Target, an arginine repressor from Spirochaetota: MKERTLRLRAIKKLIRAHRIRSQEVLLTQLQNEGFQVTQATLSRDLKYLKVGKVSEGDEGYFYALPSDDDRRESERHHIQDFLRGYISLEFSRPVGVIRTLTGHANSVAIALDSLHLEGLIGTIAGDDAVLVVLAENITGEQFLETLRTRIPEFEE

Starting design, a 93-residue minibinder: MTIEEKIDEVAREVRKLDPGLPNAIEDAFDYLEDAYDIIQKVKKQVSPELFEEIVKAIRDWMKSLIERYGLSDEAIKLSMELFEAIVVDVKNQ

Folding the sequences together gives this model.
Amino acid sequence: MKERTLRLRAIKKLIRAHRIRSQEVLLTQLQNEGFQVTQATLSRDLKYLKVGKVSEGDEGYFYALPSDDDRRESERHHIQDFLRGYISLEFSRPVGVIRTLTGHANSVAIALDSLHLEGLIGTIAGDDAVLVVLAENITGEQFLETLRTRIPEFEE
Amino acid sequence: MTIEEKIDEVAREVRKLDPGLPNAIEDAFDYLEDAYDIIQKVKKQVSPELFEEIVKAIRDWMKSLIERYGLSDEAIKLSMELFEAIVVDVKNQ
Repeated sequence: MKERTLRLRAIKKLIRAHRIRSQEVLLTQLQNEGFQVTQATLSRDLKYLKVGKVSEGDEGYFYALPSDDDRRESERHHIQDFLRGYISLEFSRPVGVIRTLTGHANSVAIALDSLHLEGLIGTIAGDDAVLVVLAENITGEQFLETLRTRIPEFEE
Repeated sequence: MTIEEKIDEVAREVRKLDPGLPNAIEDAFDYLEDAYDIIQKVKKQVSPELFEEIVKAIRDWMKSLIERYGLSDEAIKLSMELFEAIVVDVKNQ
């Protein structure tokens, strides 16, 4: 199993188990579990996991994950994130390119990956575009149909 | 040397070359890690011919992204050499 996957699981476990108030504390706990991770990598991991900060007023904040009970609400939010940033999709074998509003490519890519769309191998976000990689037996038209099915307001 | 150790080594060298661009360097190496993940998935799921076509497309995409950050020419060169090392590592898995 890839070290990133194991590290992401460890981060989620630690945040759920403790009220962690700084990246420095989280980094130390990961290192105690045997992970060789820099603060820069941890910052990217927290962004990827959509870790939020919950305020405790004058006592500061602690890190939190979205509630597991909000999975269906999370899909609705991912659909909104996609629609909010999406401009167009153009498919030119072997890859597709989604144009997005500037600064929205990452949220569009996360939304696509989080919806677990059939035939999607993965995405790479730029700043205003997302590279889309499909499985060999999936055409661009089939991917468009998947989007139409899973995202009701999608009109391509 | 493992590919993970190589990634860390190259990141350290690029930070020395462009010490005023820490966010750009972080983003560039985030893209390289994402590329590594996808290239591994592609290797397992597509024909060797399509794998090479997808890798070429990813390479061109990565170079375009990295070039936009204003990194030094040597930092861009090291980053793209690392991309090629990633491709070789995946082929040897």

The site centres on a largely nonpolar surface of the target's strands, including Val95, Ile121, Ile124, Leu131 and Val133. Binder helices 2 and 3 lie across it, and the loop between them meets target Glu136. Nearby, target helices present polar residues such as Gln39, Ser43, Arg44 and Lys47. All structures and outcomes here reflect how a prediction model sees the interface, and none is a laboratory measurement. Each mutant is compared with the working design, the best so far, and every swap is in the binder.

The first mutant is Glu26→Gln/Ile38→Glu, both in helix 2. Glu26 has no stable partner, while Ile38 rests on target Gly122, Thr123, Ile124 and Val133. By the model, this mutant is less likely to bind. Glu38 no longer reaches target Val133, and binder Lys41 and Val42 leave target Ile121. A carboxylate probably suits this nonpolar patch poorly.

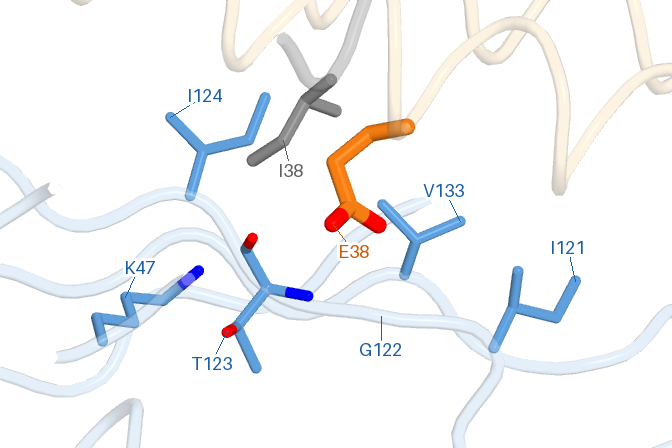
Ile38→Glu near target Gly122, Ile124 and Val133, with the old side chain gray, the new one orange and target residues blue. Dashes in these pictures mark polar contacts in a single prediction; the text follows the consensus of the predictions, so the two can differ.

Tyr31→Phe/Met62→Val changes a helix 2 tyrosine that grazes target Ala125 and Gly126, and a helix 3 methionine with no lasting contact. The model finds binding more likely, and this becomes the working design. Both new residues brush target Ile124, and binder Asp8 and Trp61 gain hydrogen bonds to the target backbone at Ala40 and Ile124. The helices may seat differently, though neither swap can be credited alone.

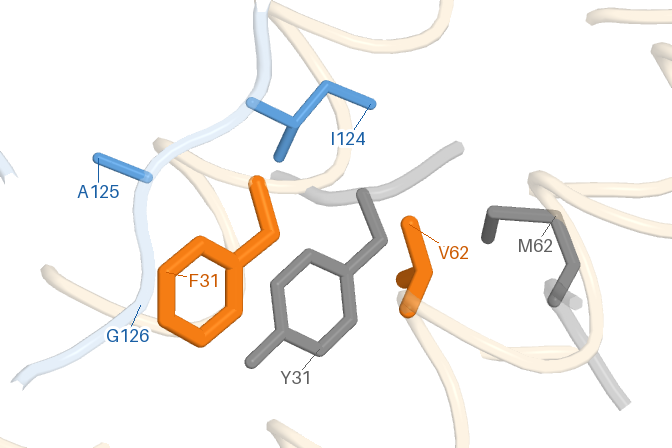
Tyr31→Phe/Met62→Val beside target Ile124, Ala125 and Gly126.

Next is Asp34→Ser/Ile54→Lys. Asp34 in helix 2 forms a salt bridge with target Lys47 and touches Ile124, and Ile54 in helix 3 sits against target Pro94 and Val133. Predicted binding becomes less likely. Ser34 loses the salt bridge, while Lys54 gives up target Val133 and hydrogen-bonds to the backbone of Pro94 and Leu134. These bonds apparently do not repay the lost pairing and packing.

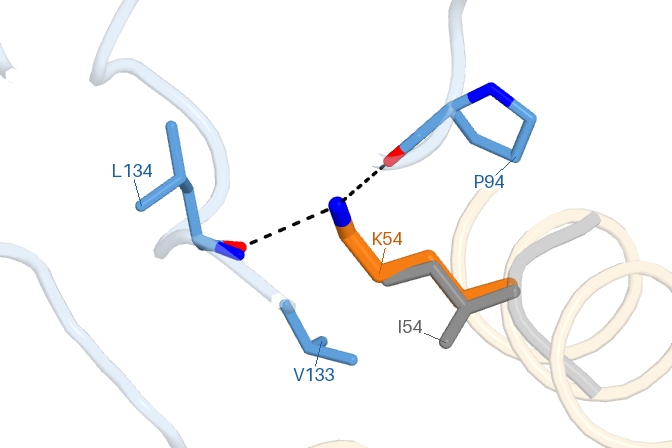
Ile54→Lys with target Pro94, Val133 and Leu134.

Arg15→Glu/Glu33→Asp replaces a helix 1 arginine hydrogen-bonded to target Gln39 and a helix 2 glutamate that now skims target Ala40, Ser43 and Lys47. The mutant is about as likely to bind, by the model, and is not kept. Neither new residue holds a contact, which suggests that the old ones contribute little here.

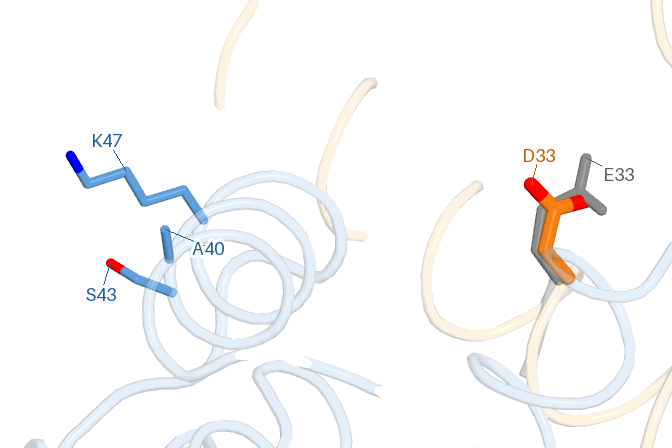
Glu33→Asp near target Ala40, Ser43 and Lys47.

Phe31→Tyr/Ile38→Leu restores the tyrosine where Phe31 lightly meets target Ile124, Ala125 and Gly126, and reshapes the side chain lying over target Gly122 to Ile124 and Val133. The model rates the pair more likely to bind, so both swaps are carried forward. Tyr31 stays peripheral, and Leu38 exchanges target Thr123 for Ile121. Leucine, branching farther from the backbone, may fit this surface better, although its effect is not isolated.

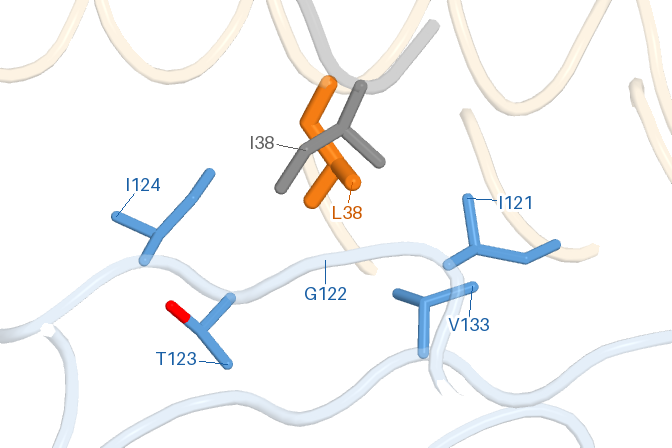
Ile38→Leu against target Ile121, Gly122, Ile124 and Val133.

The same positions change in Tyr31→Gln/Leu38→Asp, with Tyr31 grazing target Ala125 and Gly126, and Leu38 covering target Ile121, Gly122, Ile124 and Val133. Binding is far less likely in the prediction. Both new residues hydrogen-bond to the target backbone, but Asp38 loses the isoleucines and the valine. As with glutamate, the likely cost is a charge where the target offers hydrocarbon.

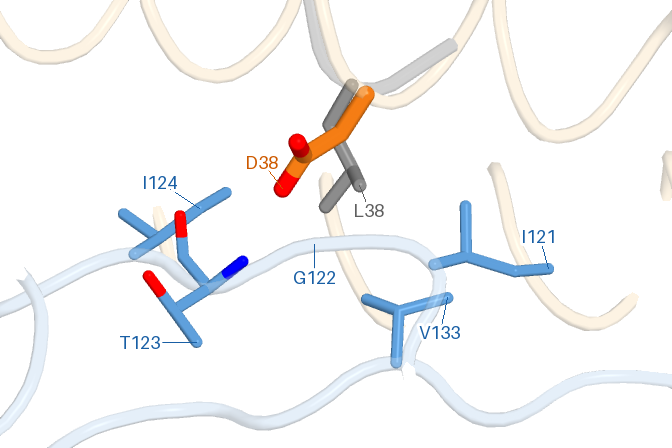
Leu38→Asp with target Ile121, Thr123, Ile124 and Val133.

In Arg15→Ser/Asp37→Tyr, the arginine only brushes target Gln39, and the helix 2 aspartate has no consistent partner. The model sees essentially no change, and the working design stands. Neither replacement engages the target, so the added aromatic ring seems to find nothing to rest on.

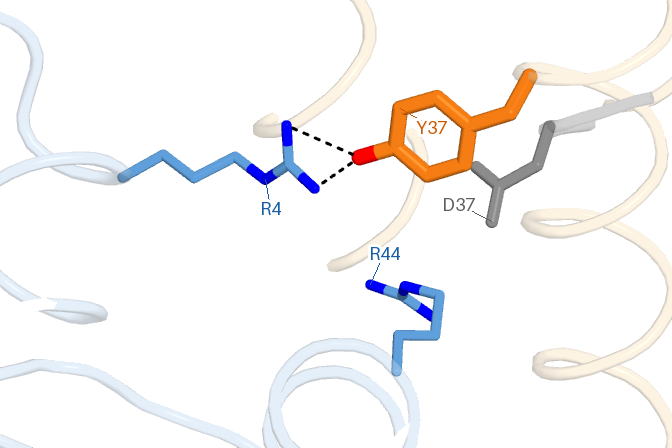
Asp37→Tyr with target Arg4 and Arg44.

Leu50→Ser/Trp61→Leu alters helix 3. Leu50 lies against target Glu136, while Trp61 spans target Val97, Ile124, Ala129, Val130 and Leu131 and hydrogen-bonds to the Ile124 backbone. By the model, the result is far less likely to bind. Ser50 hydrogen-bonds to target Glu136, but Leu61 retains only packing with Ile124 and Leu131. Leucine is probably too small for this broad patch, though the serine may share the cost.

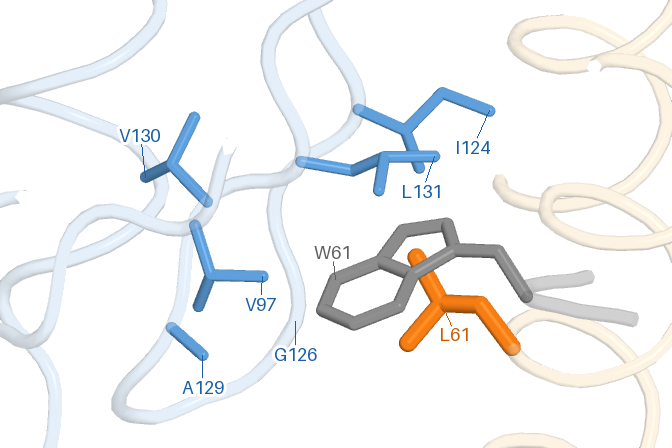
Trp61→Leu over target Val97, Ile124, Ala129 and Leu131.

Glu26→Asp/Glu33→Val shortens two helix 2 side chains, the first now hydrogen-bonded to target Gln23 and the second paired with target Arg44. This mutant is predicted to be more likely to bind and becomes the working design. Asp26 nestles against target Ser22 and Gln23, hydrogen-bonding to the Gln23 backbone and Tyr63. Val33 meets target Ala40, Ser43 and Arg44, and binder helix 1 gains contacts with target Glu24, Thr38 and Gln39. Together, the shorter side chains may let the binder approach the target's helices more closely.

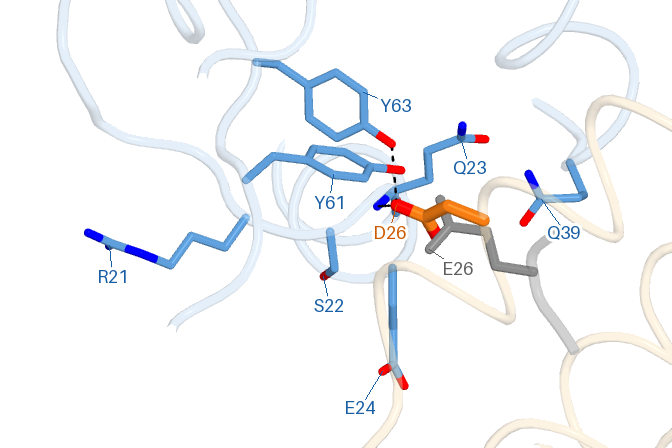
Glu26→Asp among target Ser22, Gln23 and Tyr63.

Ile7→Tyr/Glu53→Ile involves a helix 1 contact with target Gln39 and a helix 3 contact with target Pro94. The modelled likelihood of binding falls. Tyr7 moves to target Ala40, Ile53 stays on Pro94, and binder Asp30 gains a salt bridge with target Lys53. These contacts do not explain the decline.

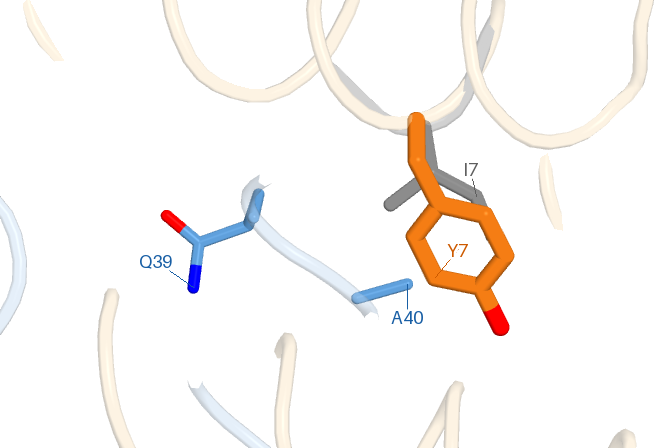
Ile7→Tyr beside target Gln39 and Ala40.

Asp34→Thr/Leu65→Pro removes the aspartate that meets target Lys47 and Ile124, and a helix 3 leucine resting on target Gly126. Binding remains about as likely, by the model, and neither swap is kept. Thr34 holds target Ile124 without the salt bridge, and Pro65 makes no stable contact. Both lost interactions appear dispensable, although proline generally risks disturbing a helix.

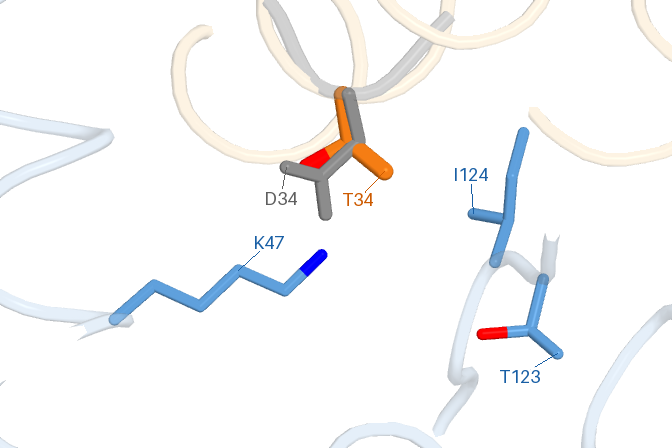
Asp34→Thr with target Lys47, Thr123 and Ile124.

In Arg15→Lys/Asn23→Asp, the arginine touches target Glu24 and hydrogen-bonds to Gln39. The asparagine, in helix 2, lies against target Tyr61 and hydrogen-bonds to the backbone of Arg21 and Tyr61. The model judges this mutant far less likely to bind. Lys15 keeps only target Glu24, Asp23 trades its hydrogen bonds for a salt bridge with target Lys53, and binder Asp27 loses target Tyr61. A plausible cause is that the aspartate side chain cannot donate hydrogen bonds as the amide does.

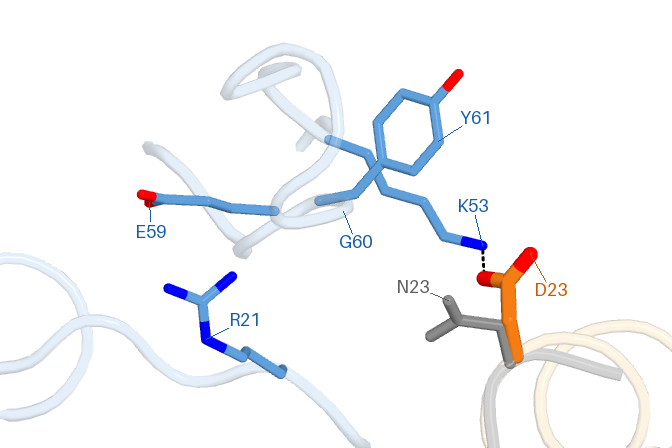
Asn23→Asp near target Arg21, Lys53 and Tyr61.

Val33→Asp/Trp61→Tyr changes the valine on target Ala40, Ser43 and Arg44, and the tryptophan covering the patch around target Ile124 and Leu131. The prediction makes binding less likely. Asp33 pairs with target Lys47 but leaves Ala40 and Arg44. The binder's new Tyr61 adds hydrogen bonds to the target backbone but stops packing against Val97, Ala129 and Val130. Polar contacts seem an inadequate substitute for packing at one or both positions.

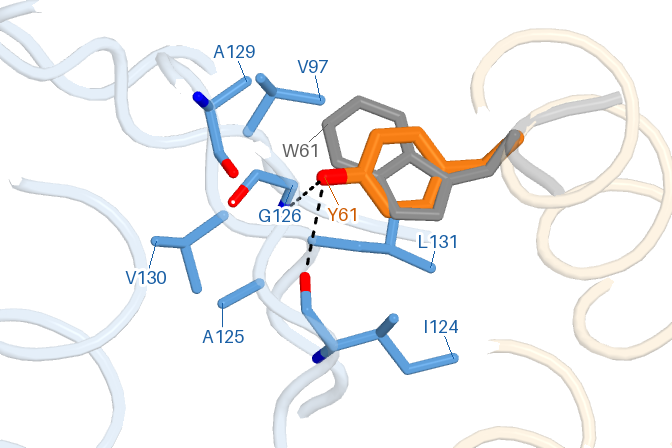
Trp61→Tyr with target Val97, Ile124, Gly126, Ala129 and Leu131.

Asp26→Thr/Val46→Lys replaces the aspartate held by target Ser22, Gln23 and Tyr63, and a loop valine that skims target Ile121 and Glu136. This pair is far less likely to bind, by the model. Thr26 merely touches target Gln23, Lys46 has no lasting partner, and binder Asn23 and Asp27 lose hydrogen bonds to target Tyr61. Asp26 may therefore help organize the surrounding polar network.

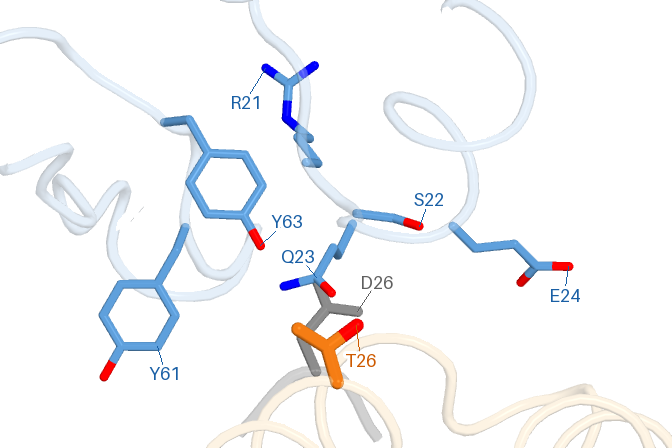
Asp26→Thr among target Ser22, Gln23, Tyr61 and Tyr63.

Phe29→Ile/Glu53→Ala trims a helix 2 residue on target Gln39 and a helix 3 residue on target Pro94. The model rates it level with the working design, which stays. Both smaller side chains keep their partners, suggesting that neither the ring nor the charge is needed.

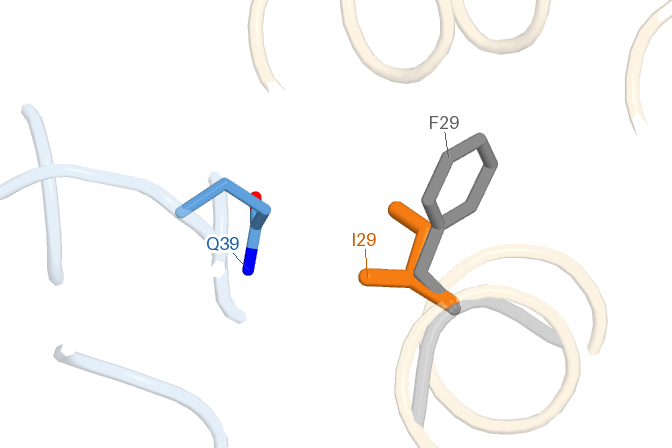
Phe29→Ile against target Gln39.

Phe29→Leu/Trp61→Phe again changes the contact with target Gln39, along with the tryptophan over the target's strands. The predicted chance of binding is about the same, and the swaps are not adopted. Leu29 retains target Gln39. Phe61 loses target Val97 and the backbone hydrogen bond but still covers Ile124, Ala129, Val130 and Leu131. Since leucine and tyrosine both cover less, broad nonpolar packing probably matters more here than hydrogen bonding.

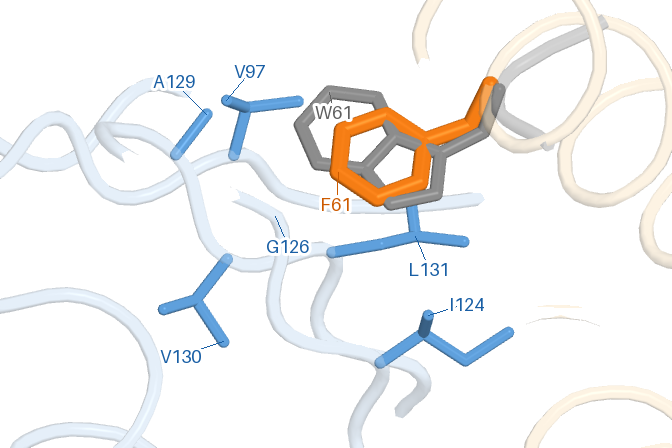
Trp61→Phe over target Ile124, Ala129, Val130 and Leu131.

The best design overall differs from the start by Glu26→Asp/Glu33→Val/Ile38→Leu/Met62→Val. By the model, it is far more likely to bind than the start, and its interface is predicted with confidence.

Its sequence: MTIEEKIDEVAREVRKLDPGLPNAIDDAFDYLVDAYDLIQKVKKQVSPELFEEIVKAIRDWVKSLIERYGLSDEAIKLSMELFEAIVVDVKNQ

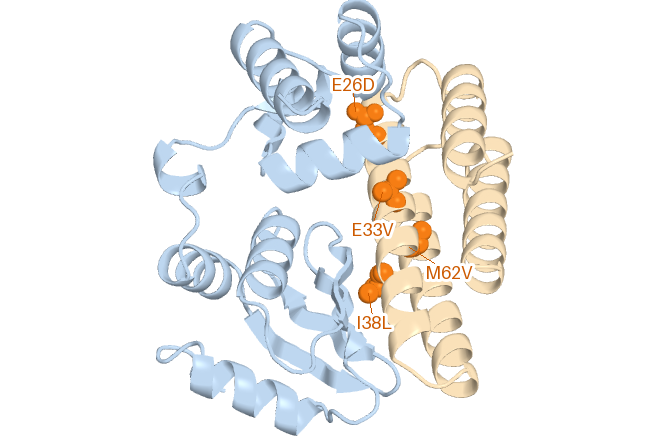
The final complex, with the target pale blue, the binder pale orange and side chains that differ from the start as orange spheres.

The predictions favor a binder that serves two kinds of surface, although paired swaps leave each position's role an inference. On the target's strands, they favor nonpolar side chains: Leu38 against target Ile121, Ile124 and Val133, Ile54 against target Pro94 and Val133, and tryptophan or phenylalanine at binder position 61. Around the target's helices, they favor a compact Val33 and a polar network in which binder Asn23, Asp26 and Asp27 engage target Arg21, Gln23, Tyr61 and Tyr63. Binder positions 29 and 65 appear more tolerant. The changes to avoid are charge at binder positions 38 and 54, a smaller aliphatic residue or tyrosine at 61, and swaps at 23 or 26 that give up hydrogen bonds to the target backbone, even in exchange for a salt bridge.